Tuning a nanobody against the RimM PRC barrel domain

The target was the PRC barrel domain of ribosome maturation factor RimM from Clostridium botulinum: EADTHYVVDLVGCMVYDSDNVELGKIFDVISTPSNDVYWIKEPKQLLIPVLKDIVLDINIDNKKIVIKPVRQW

The starting nanobody, numbered sequentially along its chain, was: QVQLQESGGGLVQAGGSLRLSCAASGSTSSILARGWYRQAPGKQRELLASIVTNGKTMYADSVKDRFTISRDNAKNTVYLQINSLKPEDTAVYYCNSQKVLSGDGDNLYWGQGTQVTVSS

The two are predicted to dock like this:
Amino acid sequence: EADTHYVVDLVGCMVYDSDNVELGKIFDVISTPSNDVYWIKEPKQLLIPVLKDIVLDINIDNKKIVIKPVRQW
Amino acid sequence: QVQLQESGGGLVQAGGSLRLSCAASGSTSSILARGWYRQAPGKQRELLASIVTNGKTMYADSVKDRFTISRDNAKNTVYLQINSLKPEDTAVYYCNSQKVLSGDGDNLYWGQGTQVTVSS
């Protein structure tokens, strides 16, 4: 599918929220029965459910991912 | 709701070891990650180790050679083995649990903490 990405391409991408706050690099991707989860370990641990309402943009070429601000999840 | 209770803290001499425990009760089936933090007086709480549902672990660089997180799923308990303790490890140690977001408002749960004091 067009929105499917390999874990090897996602690890190391920098994640920002839509207010341009830098959240950290993807350390790993966790599979759960419901959805994948992006795991950021630093600077603060963040577990991001991979849902269309939360993960707004994925740009593998620029190593950049944009998510909804956590307070809005 | 999830309740967390830490135990295993205390006074120990430098170079010693402790095993901290964190028992979870309540609605624990949706917990994605469990972790250990510590907070020394006047400092911010720092993440030490996490374990996620698939068993993968993560450690802060400052402790990865000395601390080990593990779990017993049958007892809903996570452990932190803390070895080669130094006076600078003196802090209140907290466990936490994080659920996957599902429209609930509250997805982080904290224990009340257990004191670890390391004497020289």
């Amino acid at each position: 599918e067009a929105d499917t990405h390999y874990v090897v391409d996602l690890v190391g991408c920098m994640v920002y929220d839509s207010d341009n706050v830098e959240l950290g690099k993807i350390f790993d991707v966790i599979s759960t029965p419901s959805n994948d989860v992006y795991w950021i370990k630093e600077p603060k641990q963040l577990l991001i459910p991979v849902l269309k309402d939360i993960v707004l943009d994925i740009n593998i070429d620029n190593k950049k991912i944009v998510i909804k601000p956590v307070r809005q999840w | 709701q999830v309740q967390l209770q830490e135990s295993g803290g205390g006074l120990v001499q430098a170079g010693g070891s402790l095993r901290l425990s964190c028992a979870a009760s309540g609605s624990t089936s949706s917990i994605l990650a469990r972790g250990w933090y510590r907070q020394a007086p006047g400092k911010q709480r720092e993440l030490l180790a996490s374990i996620v549902t698939n068993g993968k672990t993560m450690y802060a660089d400052s402790v990865k050679d000395r601390f080990t997180i593990s779990r017993d799923n049958a007892k809903n308990t996570v452990y932190l083995q803390i070895n080669s303790l130094k006076p600078e490890d003196t802090a209140v140690y907290y466990c936490n649990s994080q659920k996957v977001l599902s429209g609930d408002g509250d997805n982080l749960y904290w224990g009340q903490g257990t004191q670890v004091t390391v004497s020289s």

Every structure and binding outcome here was predicted from a modeled interface, and none was measured.

The first design paired L32I in CDR1 with S50T in CDR2. The binder's Leu32 had rested against target Val37 and Leu47, while Ser50 hydrogen-bonded to target Gln45. Computed binding went up, making this the running best. Ile32 kept the same partners, and Thr50 preserved the hydrogen bond while also packing against target Trp39 and Gln45. Threonine's extra methyl group may have helped, though the substitutions were not tested separately.

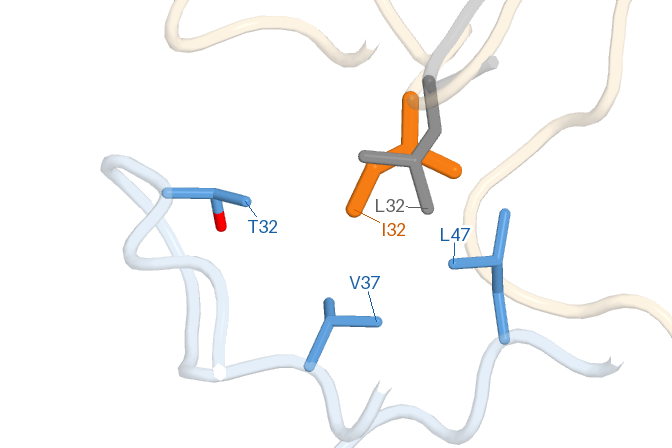
L32I beside target Thr32, Val37 and Leu47, with the old side chain in gray, the new one in orange and target residues in blue. Dashes in these pictures mark polar contacts in a single prediction; the discussion ignores those that don't recur across predictions.

Next came I32D and, in CDR2, Y59I. Ile32 had lain on target Val37 and Leu47, and Tyr59 had no lasting contact. Computed binding held about level, and the running best stayed. Neither new residue engaged the target, but the binder's Val100 gained contact with target Leu47, perhaps offsetting the hydrophobic packing that aspartate gave up.

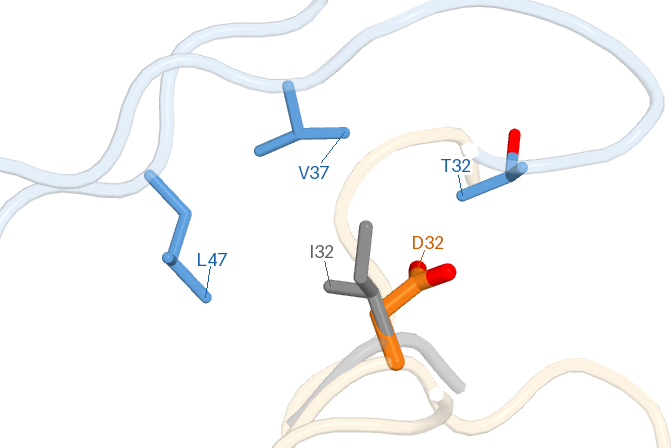
I32D near target Thr32, Val37 and Leu47.

T50D was tried with V100I in CDR3. Thr50 had touched target Trp39 and hydrogen-bonded to Gln45, while Val100 only grazed target Asn35 and Pro49. The pair was predicted to destabilize the complex severely and was dropped. No reliable pose emerged. Burying a charge beside tryptophan could be costly, but the larger Ile100 may have contributed too.

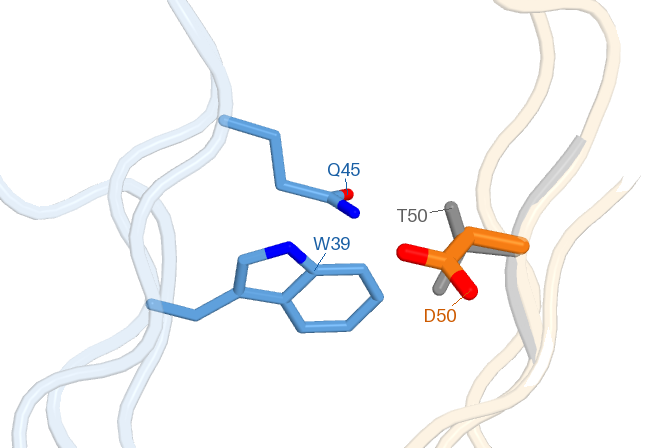
T50D laid onto the earlier pose, with target Trp39 and Gln45.

Another design combined I32F with G103Y in CDR3. Ile32 had contacted target Val37 and Leu47, and Gly103 had skimmed target Trp73. These substitutions were predicted to stabilize the complex, and both were carried forward. Phe32 reached target Ile30 and Thr32 as well as the old partners, whereas Tyr103 found no stable contact. The binder's Asn54 also met target Ile30, and its Asp61 formed a salt bridge with target Lys41. Wider coverage of a largely hydrophobic patch was one plausible benefit.

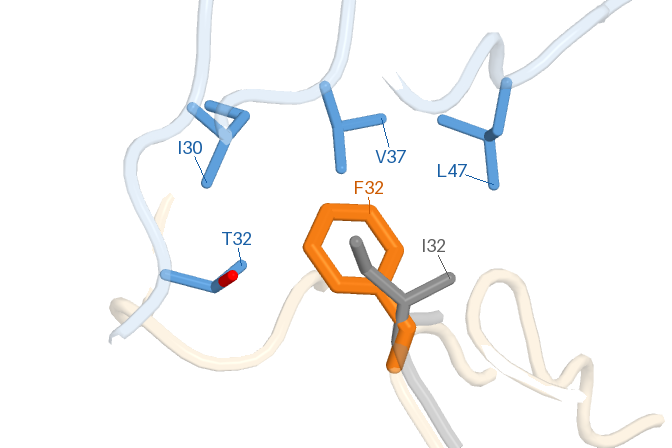
I32F among target Ile30, Thr32, Val37 and Leu47.

F32M then replaced that ring, which had spanned target Ile30, Thr32, Val37 and Leu47. Computed binding rose, giving a new running best. Met32 let go of Val37, and the contacts just gained by Asn54 and Asp61 disappeared. In exchange, the binder's Gln98 hydrogen-bonded to the side chain and backbone of target Gln45, and its Leu101 formed a backbone-to-backbone hydrogen bond with target Leu47. Flexible methionine may have let CDR3 settle more closely against the target.

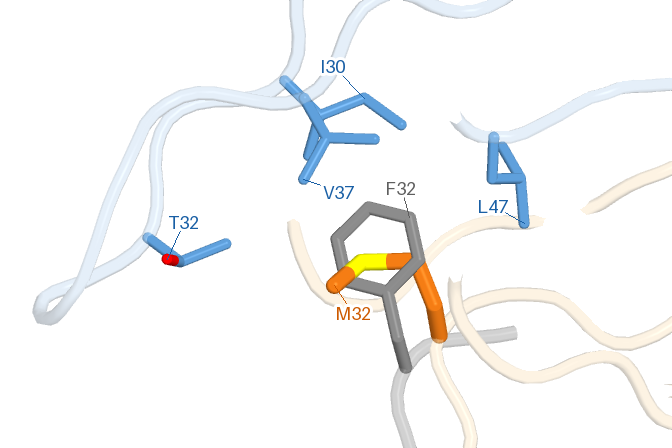
F32M with target Ile30, Thr32, Val37 and Leu47.

L101Y and S102L changed neighbors in CDR3. Besides its backbone bond, Leu101 had packed against target Val70 and Trp73, both of which Ser102 brushed. Computed binding fell steeply, so the running best stood. Tyr101 lay against target Pro49, Ile54 and Trp73 without the backbone bond, Leu102 had no consistent partner, and Gln98 lost its bond to the target's Gln45 backbone. The bulkier pair probably pulled the loop out of alignment.

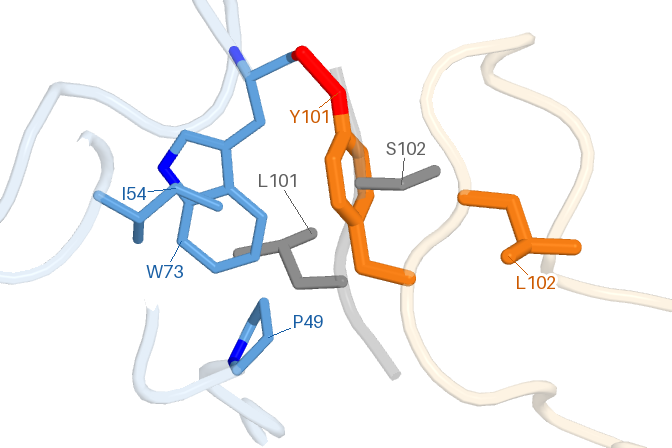
L101Y and S102L near target Pro49, Ile54 and Trp73, with the old binder laid onto the new pose.

The following design carried S102A and Y103H. Ser102 had lightly touched target Val70 and Trp73, and Tyr103 by now leaned on target Arg71. A large destabilization was predicted, and neither substitution was kept. Ala102 made no lasting contact, His103 merely grazed target Trp73, and the hydrogen bonds from Gln98 and Leu101 vanished. This end of CDR3 seemed to support the bonding earlier in the loop.

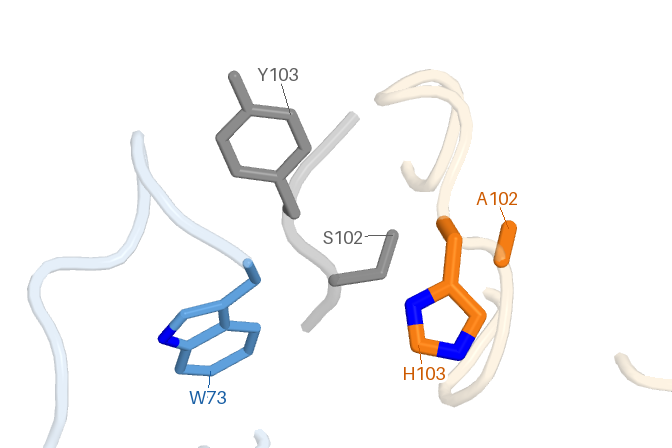
Y103H and S102A near target Trp73, with the old binder laid onto the new pose.

In CDR1, M32N was joined by A33T. Met32 had packed against target Ile30, Thr32 and Leu47, with Ala33 just reaching target Gln45 and Leu47. Computed binding dropped sharply, and the design was set aside. It gave no trustworthy pose. Since aspartate had been tolerated at position 32 earlier, polarity alone was a weak explanation, and crowding by the branched Thr33 was also possible.

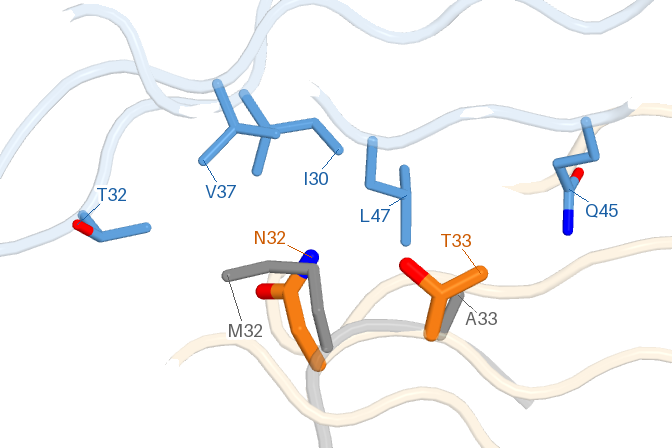
M32N and A33T laid onto the earlier pose, with target Ile30, Thr32, Val37, Gln45 and Leu47.

M58L altered a CDR2 residue that sat against target Phe27, Trp39 and Lys41. Computed binding was essentially unchanged, and the running best kept its methionine. Leu58 had the same partners, and the backbone of the binder's Tyr59 added a hydrogen bond to target Lys41. Either medium-sized hydrophobic side chain apparently suited this aromatic surface.

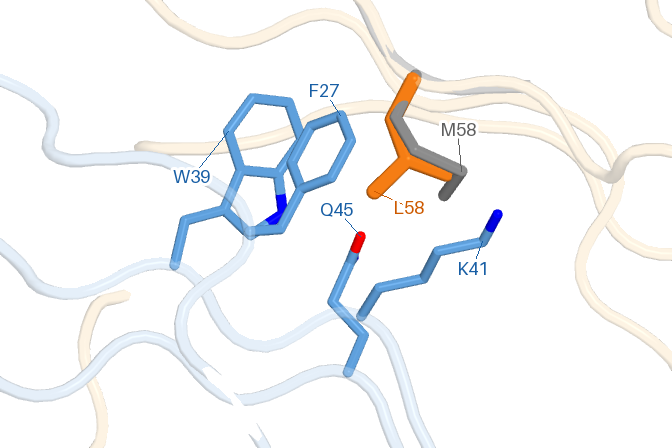
M58L beside target Phe27, Trp39, Lys41 and Gln45.

M32F came next, together with L108N in CDR3. Met32 had touched target Ile30, Thr32 and Leu47, while Leu108 had no regular partner. This combination was predicted to stabilize the complex and became the running best. Phe32 regained target Val37, and Asn108 stayed out of contact. Val100 picked up target Leu47, Leu101 picked up target Leu46, and the Tyr103 backbone hydrogen-bonded to target Arg71, although Lys56 lost some packing against target Asp28. Because methionine had beaten phenylalanine earlier, Asn108 may have mattered indirectly, perhaps by shaping CDR3.

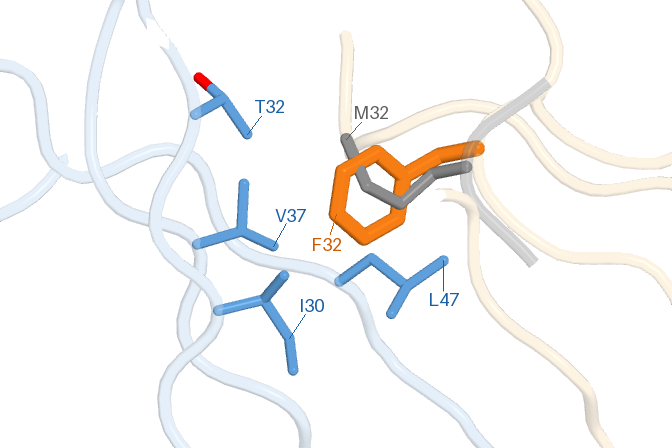
M32F with target Ile30, Thr32, Val37 and Leu47.

N54D in CDR2 was then paired with Y103P. Asn54 had only brushed target Ile30. Tyr103 had packed against target Ile54 and Lys68, hydrogen-bonded to the Lys68 backbone and used its own backbone to bond with Arg71. Computed binding went far down, leaving the running best in place. Asp54 grazed target Ile30 and Ser31, Pro103 lost contact, and Gln98 released target Gln45 and Leu47. Lys56 gained a bond to the target's Val29 backbone, but the binder's Asp61 came close to the like-charged target Glu42. Proline, lacking both an aromatic ring and a backbone NH, was probably a poor stand-in for tyrosine.

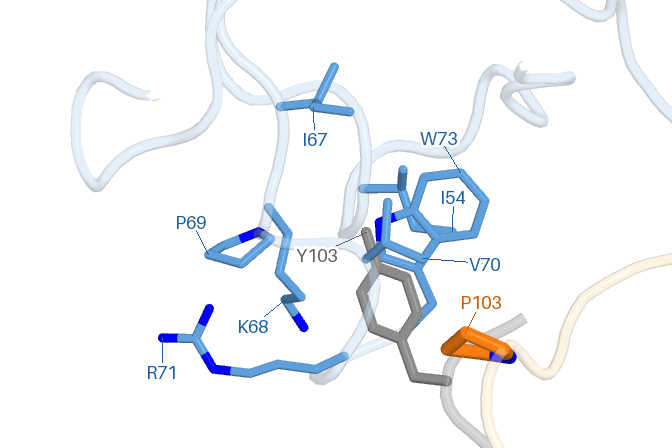
Y103P near target Ile54, Lys68, Arg71 and Trp73.

L101R and D106F both lay in CDR3. Leu101 had nestled against target Leu46 and Val70 while bonding to the Leu47 backbone, and Asp106 had skimmed target Gln72. The complex was predicted to be much less stable, so both were discarded. Arg101 formed a salt bridge with target Asp53, and Phe106 found no partner. The pose shifted, separating Phe32, Thr50 and Met58 from target Ile30, Trp39 and Phe27, respectively. The new charge pair seemed a poor trade for that packing.

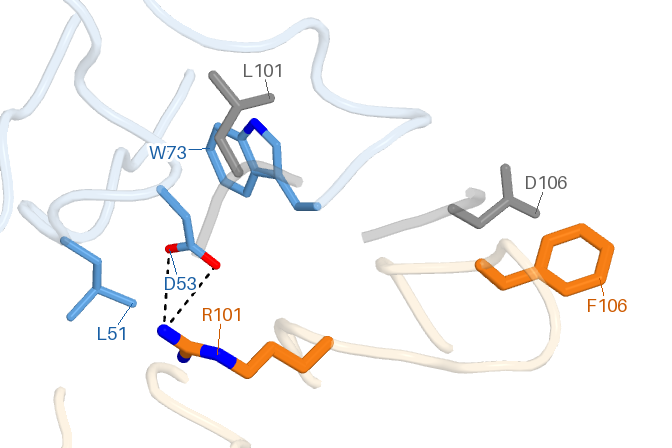
L101R and D106F near target Leu51, Asp53 and Trp73, with the old binder laid onto the new pose.

Another design joined N54D to Y103N, again altering the slight touch on target Ile30 and the tyrosine's hold on target Ile54, Lys68 and Arg71. Computed binding declined heavily, and the running best remained. No dependable pose was found. Asparagine may have been too small and polar to replace the ring, though the added charge at position 54 could not be ruled out.

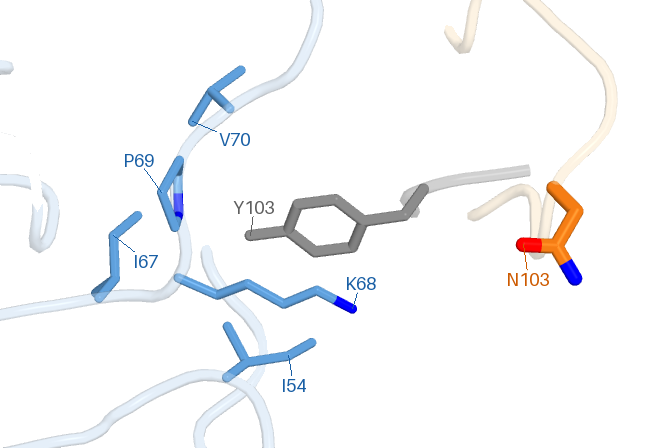
Y103N laid onto the earlier pose, with target Ile54, Ile67, Lys68, Pro69 and Val70.

K56M in CDR2 accompanied Y103S. Lys56 had formed a salt bridge with target Asp28, and Tyr103 had engaged target Ile54, Lys68 and Arg71. Together they were predicted to destabilize the complex greatly, and neither was retained. The nanobody adopted a different pose, with Met56 on target Ile30 and Trp39 and Ser103 out of contact. Removing anchors from both CDR2 and CDR3 likely left too little to fix its orientation.

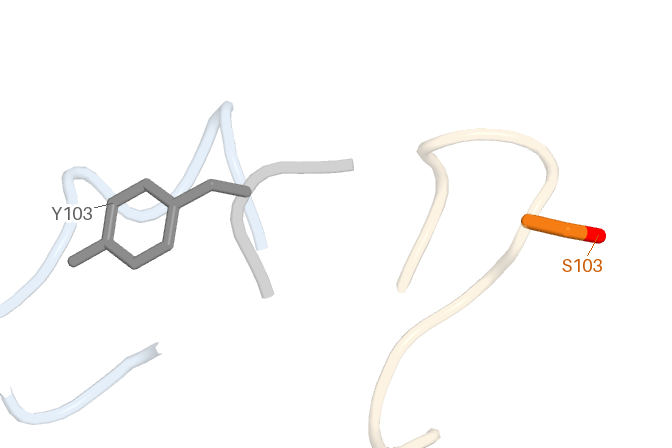
Y103S with the old binder laid onto the new pose and no target residue near enough to draw.

F32M and Y103L exchanged the ring covering target Ile30, Thr32, Val37 and Leu47 and the ring beside target Ile54 and Lys68. Computed binding went down, and the running best held. Met32 kept only target Thr32 and Leu47, while Leu103 moved to target Arg71 and Trp73 without the tyrosine's hydrogen bonds. Lys56 and Leu101 gained packing, but Val100 lost target Val37 and Leu47. Leucine's remaining contacts may explain why the decline was milder than with other replacements for Tyr103.

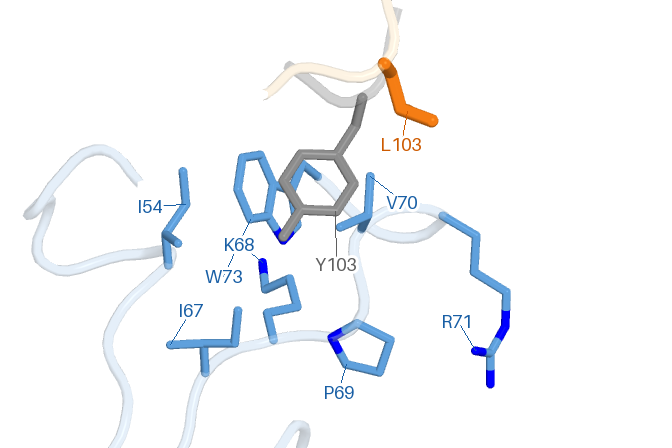
Y103L near target Ile54, Lys68, Arg71 and Trp73.

T50S was combined with Y103P. Thr50 had packed against target Trp39 and bonded to Gln45, and Tyr103 had held target Ile54, Lys68 and Arg71. The prediction was a major destabilization, and the design was dropped. In a shifted pose, Ser50 only brushed target Leu47, Pro103 made no stable contact, and Val100 and Leu101 lost packing. Serine had supported the Gln45 bond in the starting design, making proline the likelier cause.

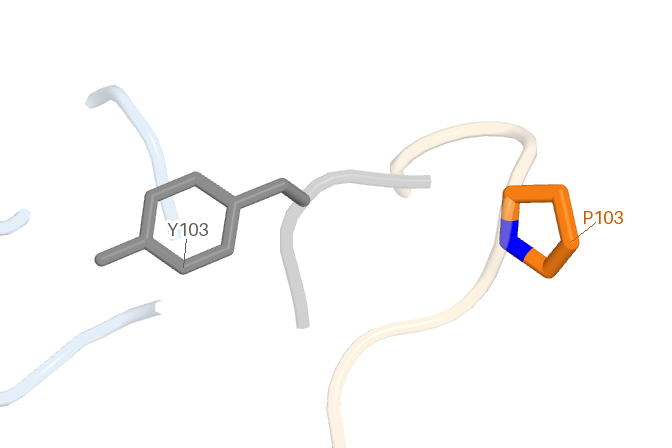
Y103P with the old binder laid onto the new pose and no target residue within drawing range.

The best design overall carried L32F, S50T, G103Y and L108N. Its modeled interface was confident, and its computed binding was far above that of the start: QVQLQESGGGLVQAGGSLRLSCAASGSTSSIFARGWYRQAPGKQRELLATIVTNGKTMYADSVKDRFTISRDNAKNTVYLQINSLKPEDTAVYYCNSQKVLSYDGDNNYWGQGTQVTVSS

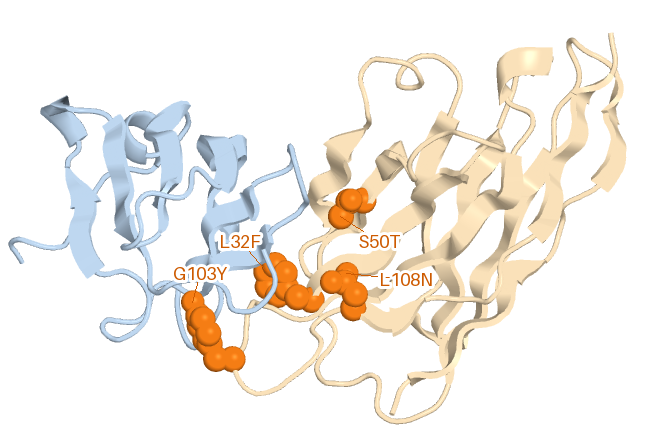
The final complex, with the target in pale blue, the binder in pale orange and side chains that differ from the start as orange spheres.

Overall, the predictions favored covering the target's hydrophobic strands while pinning them with hydrogen bonds. Binder position 32 did best with phenylalanine or methionine over target Ile30, Thr32 and Leu47, depending on the surrounding sequence. Around target Trp39, the favored side chains were threonine at binder position 50, valine at 52 and methionine or leucine at 58. The binder's framework Leu47, along with Thr50 and Gln98, held target Gln45, and its Lys56 supplied a positive charge for target Asp28.

In CDR3, the models favored aliphatic Val100 and Leu101, with the latter's backbone bonded to target Leu47, and Tyr103, whose ring and hydrogen bonding suited target Ile54, Lys68 and Arg71. They disfavored designs that replaced Tyr103 or Ser102, put tyrosine or arginine at 101, or placed aspartate at 50. Each of those changes came with a second substitution, so the warnings apply most firmly to the combinations tried.